Mutations in a minibinder against D-arabinose 5-phosphate isomerase

The target was D-arabinose 5-phosphate isomerase from Enterobacteriaceae, possibly a single domain of it.

Target sequence: MKKILPAPHPAGALGARLLNKVHHLMRRDDAIPQVALTASVMDAMLELSRTGLGLVAVCDAQQQVQGVFTDGDLRRWLVGGGALTTPVNEAMTTGGTTLQAQSRAIDAKEILMKRKITAAPVVDENGKLTGAINLQDFYQAGII

Starting binder: MSKIILESKRKRVEIEGGILLEEERIKISDNLSLYVFIVDYKDDERVLIYLKRGDEVIYPLFSPIN

Folding the sequences together gives this model.
Amino acid sequence: MKKILPAPHPAGALGARLLNKVHHLMRRDDAIPQVALTASVMDAMLELSRTGLGLVAVCDAQQQVQGVFTDGDLRRWLVGGGALTTPVNEAMTTGGTTLQAQSRAIDAKEILMKRKITAAPVVDENGKLTGAINLQDFYQAGII
Amino acid sequence: MSKIILESKRKRVEIEGGILLEEERIKISDNLSLYVFIVDYKDDERVLIYLKRGDEVIYPLFSPIN
């Protein structure tokens, strides 16, 4: 159980939430939803299904995030008659919001809320994919 | 239309009262198919997408078409 307890500070019970970093909470390793740039829409759809986070990071060979493929991107692609064999980079959202692994969890949560997105890839200081996190992960860790 | 319940390990979609407008089945392999439905649901067009492996549903999504 990874429940975060508040630490003392002048404003009371919020201290623990202010001290946690994104990398403490994020999904790691095989739990990270990702596909290579060479993947098809079908590959990305299956990765969406496998991980269940609502997004998949699309990465180059250096693990740099080039875009995201979301439940919404899949919906728009299929409704528009797009083929499953199409390279994912034609159907994805180019760029997209990423979070920094070393940033404070509370700051990262605010980014997601302000931008009205539910999940994002997490990158390290070199821009390499190192995790993924969604709003529910913050909630379950006590970051409100 | 009748009540439709689609449930996977991670997600459940329950649909009651919609009118099926369009339907497409895309066979991916012998044991895996993708279904795409356009539904008139409570005066809004929505899309239902799911994968079916054998008899199991493994990615139900029901959302506005836009």

All structures here were modelled, and every outcome is a prediction drawn from the modelled interface, not a measurement.

1. P to A at position 64, in the binder's sixth strand, scored level with the starting design, which remained the reference. The proline's backbone had hydrogen-bonded to target R75, whereas the alanine only grazed that residue. Neither the ring nor that bond seemed essential.

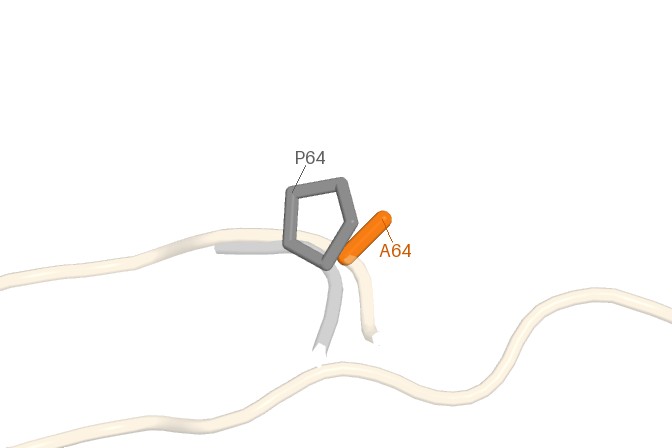
The binder's P to A at position 64, with no target residue near enough to draw; close-ups show old side chains in gray, new ones in orange and target residues in blue. Dashes in these pictures mark polar contacts in a single prediction; the text counts only contacts that most of the models share.

2. R to G at position 10, in a loop, with S to A at position 63, in the sixth strand, scored far below the reference. R10 had hydrogen-bonded to the backbone of target R50 and rested against target T51, while S63 had hydrogen-bonded to target R75. Neither new residue offered a polar side chain, and the binder could no longer be placed reliably. The two effects could not be separated.

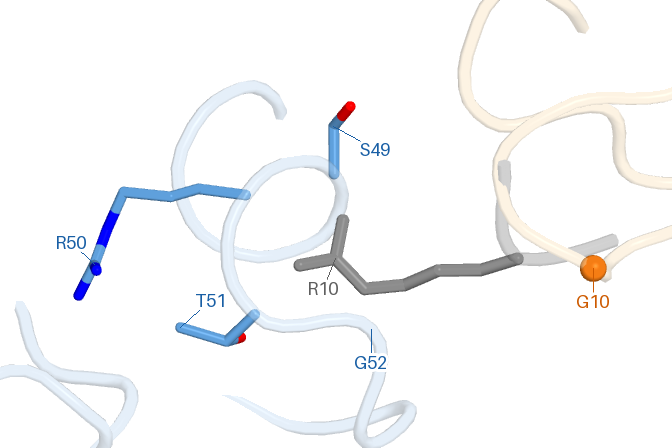
R to G at position 10, with the variant overlaid on the earlier pose, beside target S49, R50, T51 and G52.

3. I to W at position 38 and V to M at position 47, in the fourth and fifth strands, were together computed to be strongly unfavorable. I38 had just reached target V79, and V47 had sat against target R75 and V79. No dependable pose emerged, perhaps because one or both larger side chains crowded that helix.

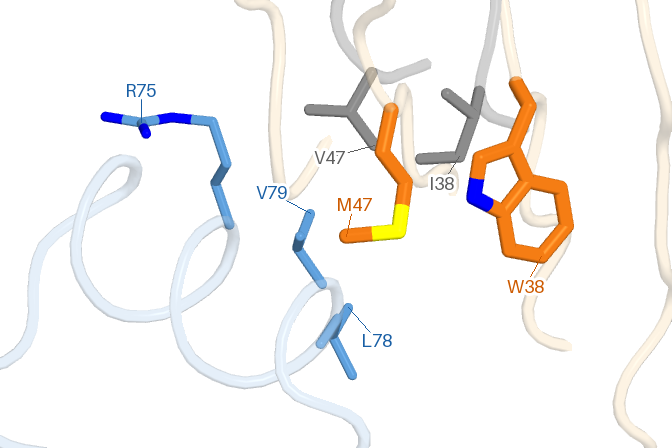
V to M at position 47 and I to W at position 38, overlaid on the earlier pose, with target R75, L78 and V79.

4. I to L at position 49, in the fifth strand, with S to G at position 63, scored above the reference and replaced it. The isoleucine had lain against target R75 and L78; the leucine, equally hydrophobic but differently branched, met target L74 instead. Glycine gave up the serine's hydrogen bond to target R75, and the backbones of binder I65 and N66 lost theirs too. These contacts did not explain the gain, and neither mutation could be credited alone.

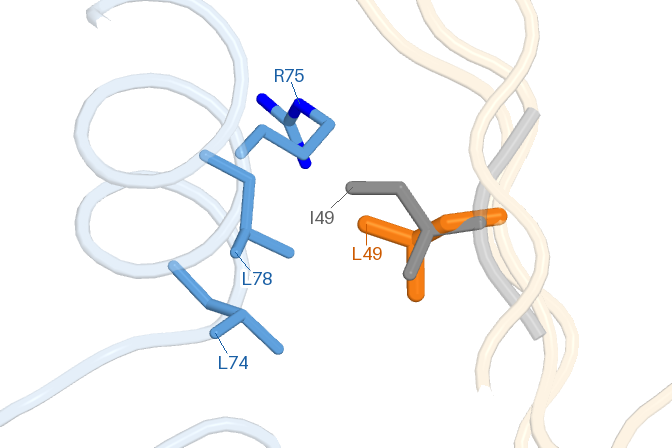
I to L at position 49, with target L74, R75 and L78.

5. L to R at position 61 and G to E at position 63, both in the sixth strand, scored far below the new reference. L61 had leaned on target D71, and G63 had been at the fringe of target R75. Although the new charges looked complementary to those partners, the model found no convincing arrangement. Long, charged side chains may have been hard to accommodate there.

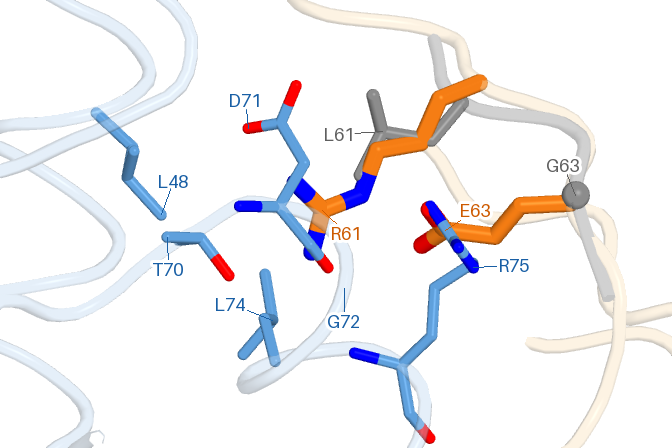
L to R at position 61 and G to E at position 63, overlaid on the earlier pose, with nearby target residues including D71 and R75.

6. G to S at position 63 with P to L at position 64 was computed to be highly unfavorable. G63 had skimmed target R75 and the P64 backbone had hydrogen-bonded to it, but the variant had no trustworthy pose. Since serine had been accommodated in the starting design, the bulky leucine was the likelier culprit, though it was not tested alone.

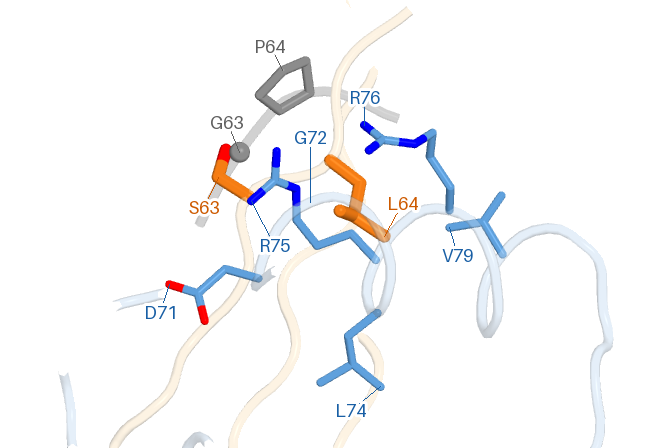
P to L at position 64 and G to S at position 63, overlaid on the earlier pose, with nearby target residues including R75, R76 and V79.

7. Y to D at position 59, in the sixth strand, scored far below the reference. The tyrosine had nestled among target L48, S49, D71 and L74 and hydrogen-bonded to D71. With aspartate the binder's placement became uncertain, presumably because a short acid could neither cover the leucines nor comfortably approach another carboxylate.

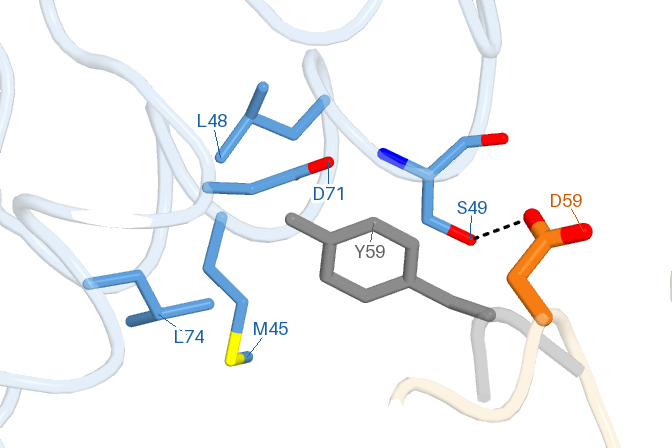
Y to D at position 59, with target M45, L48, S49, D71 and L74.

8. L to W at position 49 was also computed to be strongly unfavorable. Leucine had fitted against target L74, while tryptophan yielded no credible complex. The indole was probably too large for the space between the strand and the target helix.

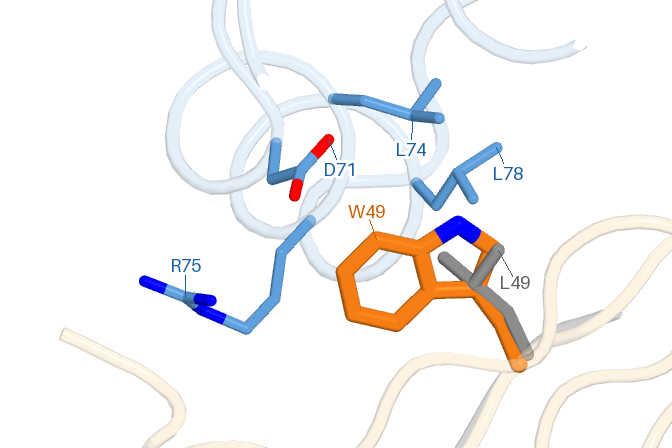
L to W at position 49, with target D71, L74, R75 and L78.

9. R to G at position 10, with P to I at position 60 in the sixth strand, scored above the reference and was carried forward. The R10 hydrogen bond to the backbone of target R50 vanished, and neither residue at position 60 touched the target consistently. Elsewhere, binder K9 hydrogen-bonded to the backbone of target S49, the binder I58 backbone also bonded to that serine, and binder L49 reached target L78, although binder Y59 stopped pressing against target D71. Isoleucine suits a β-strand better than proline and may have steadied this one, but this variant alone could not show that.

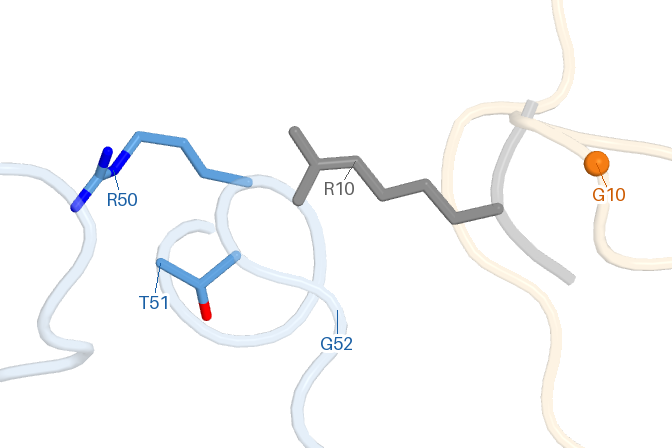
R to G at position 10, with target R50, T51 and G52.

10. L to F at position 34, in the fourth strand, with P to I at position 64, scored far below the reference. L34 had bridged target M45, L78 and L84, and phenylalanine kept only M45 and L78. I64 retained the backbone hydrogen bond to target R75 but not the proline's close packing with it. Binder I28 also parted from target L84, and binder L51 from target M45. The ring may have disturbed this hydrophobic patch, though either mutation could have been responsible.

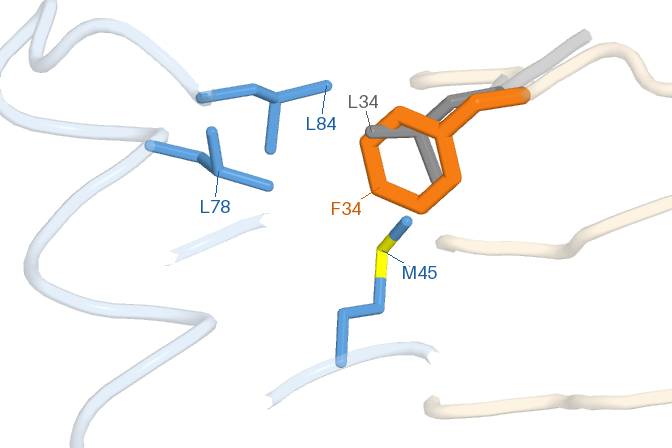
L to F at position 34, with target M45, L78 and L84.

11. G to R at position 10 was computed to be favorable and gave the next reference. Where glycine had made no lasting contact, arginine hydrogen-bonded to the backbones of target R50 and T51 and lay along target T51 and G52, while binder K9 released target S49. A guanidinium group is well suited to exposed carbonyls at the end of a helix. This reversal also pointed to I60 as the source of the gain in variant 9.

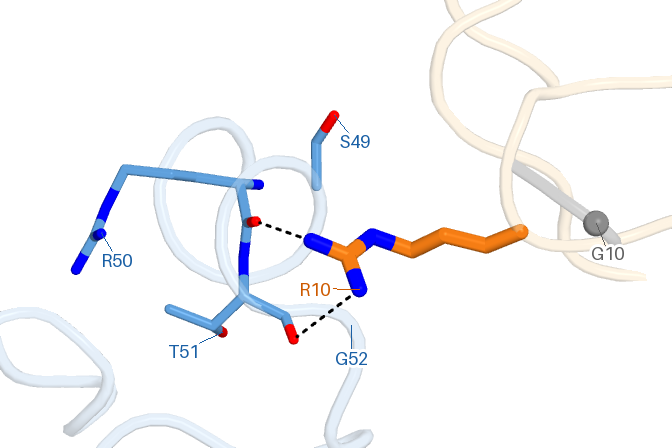
G to R at position 10, with target S49, R50, T51 and G52.

12. L to Y at position 34 scored far below the reference. Tyrosine held on to target L78 and L84 but lost the leucine's contact with target M45, and binder L49 came away from target L74. As with phenylalanine, a flat ring seemed to fit this patch less well than a compact aliphatic side chain.

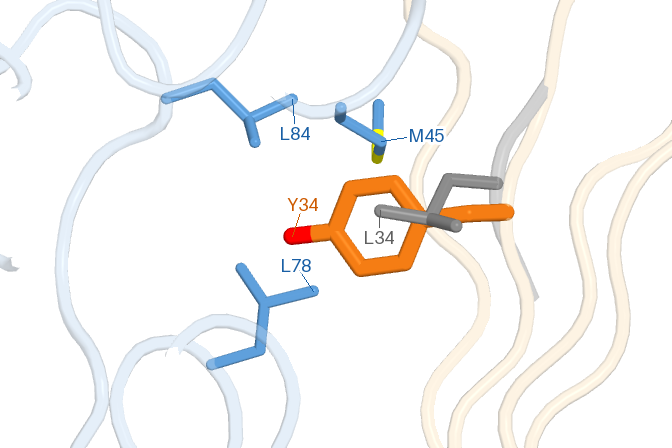
L to Y at position 34, with target M45, L78 and L84.

13. G to S at position 63, this time alone, scored above the reference and was kept. The hydroxyl restored a hydrogen bond to target R75, which glycine had only brushed. Binder L49 gained contact with that arginine and binder Y59 settled back against target D71, though binder P64 no longer rested on target R75. A small hydrogen-bond acceptor appeared to suit this spot, which strengthened the case against leucine in variant 6.

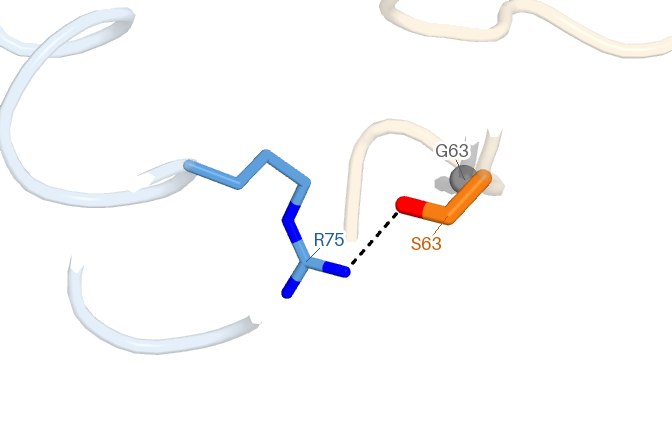
G to S at position 63, with target R75.

14. F to Y at position 37, in the fourth strand, was computed to be about neutral and was not retained. Neither ring engaged the target consistently, so the added hydroxyl apparently had little to offer the interface.

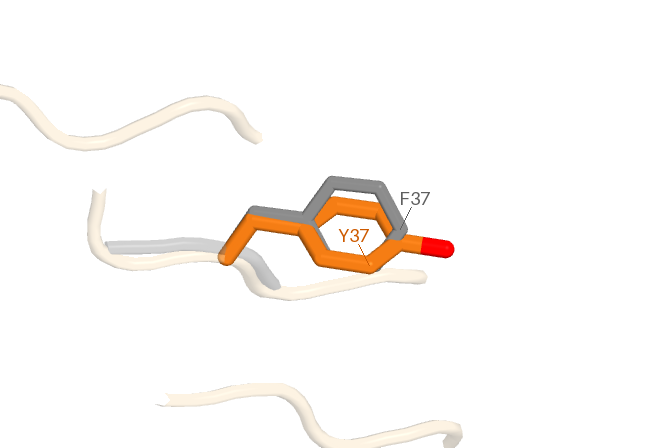
F to Y at position 37, with no target residue near enough to draw.

15. V to I at position 39, in the fourth strand, with L to I at position 49, scored above the reference and took its place. Position 39 stayed clear of the interface. I49 kept the leucine's contacts with target R75 and L78 but let go of target L74. Binder V36 picked up target L78, while the P64 backbone lost its hydrogen bond to target R75. The β-branched residue at 49 or the larger one at 39 may have seated the sheet better, but their contributions were not separated.

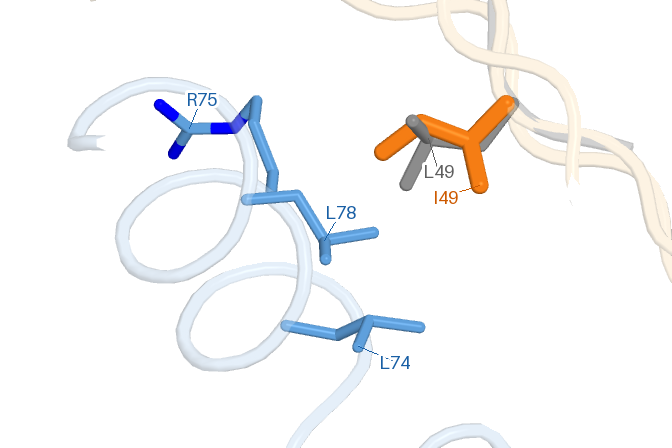
L to I at position 49, with target L74, R75 and L78.

16. I to V at position 28, in the third strand, with Y to R at position 59, was computed to be strongly unfavorable. I28 had touched target L84, and Y59 had occupied its site among target L48, S49, D71 and L74. The variant could not be positioned with any certainty. Arginine could in principle pair with target D71 but would be a poor substitute for the ring; the shorter valine may also have contributed.

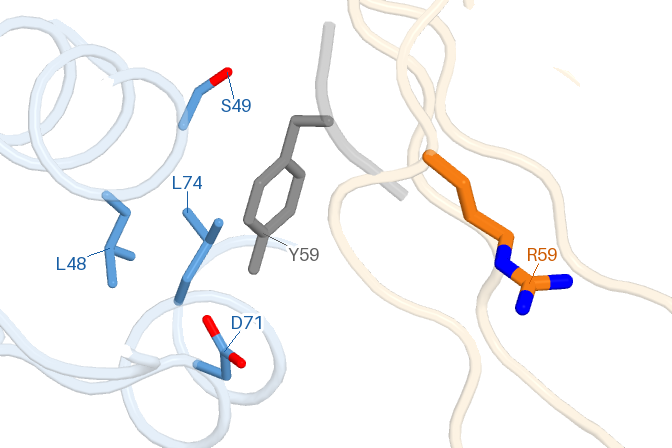
Y to R at position 59, with target L48, S49, D71 and L74.

17. Y to L at position 59 scored far below the reference. Leucine was hydrophobic but lacked both the aromatic face and the hydroxyl that had bonded to target D71, and again no reliable pose was found. The site seemed to need more than a nonpolar side chain.

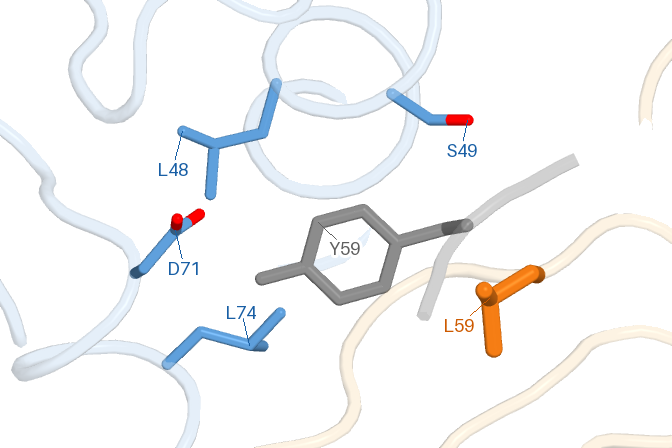
Y to L at position 59, with target L48, S49, D71 and L74.

The best design was variant 15, which scored far above the start and had a confidently predicted interface.

Final binder: MSKIILESKRKRVEIEGGILLEEERIKISDNLSLYVFIIDYKDDERVLIYLKRGDEVIYILFSPIN

It differed from the start only by P to I at position 60 and V to I at position 39. Neither residue made lasting contact with the target, so any benefit probably came through the shape or stability of the binder's sheet.

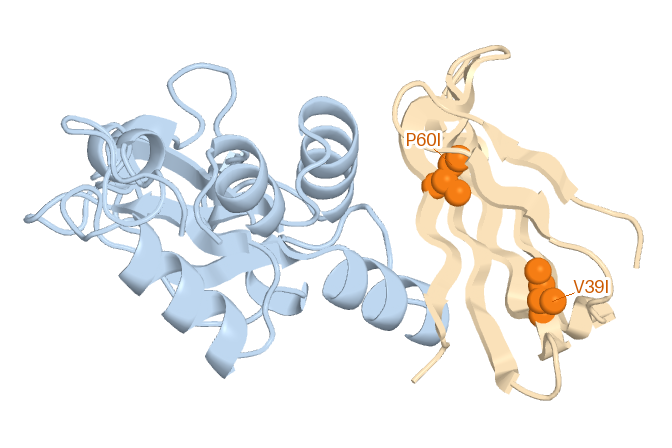
The final complex, with the target in pale blue, the binder in pale orange and the side chains that differ from the start as orange spheres.

Overall, the predictions favored a sheet laying aliphatic side chains across the target's helices: binder I28, L34, V36 and L51 over target M45, L78 and L84, and binder V47 and I49 over target R75, L78 and V79, with leucine also workable at 49. They favored tyrosine at 59, with its ring near target L48 and L74 and its hydrogen bond to target D71, which binder L61 also touched. The preferred polar anchors were arginine at 10 for the target R50 backbone and serine at 63 for target R75, supported by backbone bonds from binder I58 to target S49 and from binder I65 to target R75. Behind the interface, isoleucine was preferred to proline at 60. The predictions argued against replacing Y59 and against aromatic rings at 34 or 49. Less certainly, since these came only in paired mutations, they also disfavored larger residues at 38, 47 and 64 and charges at 61 and 63.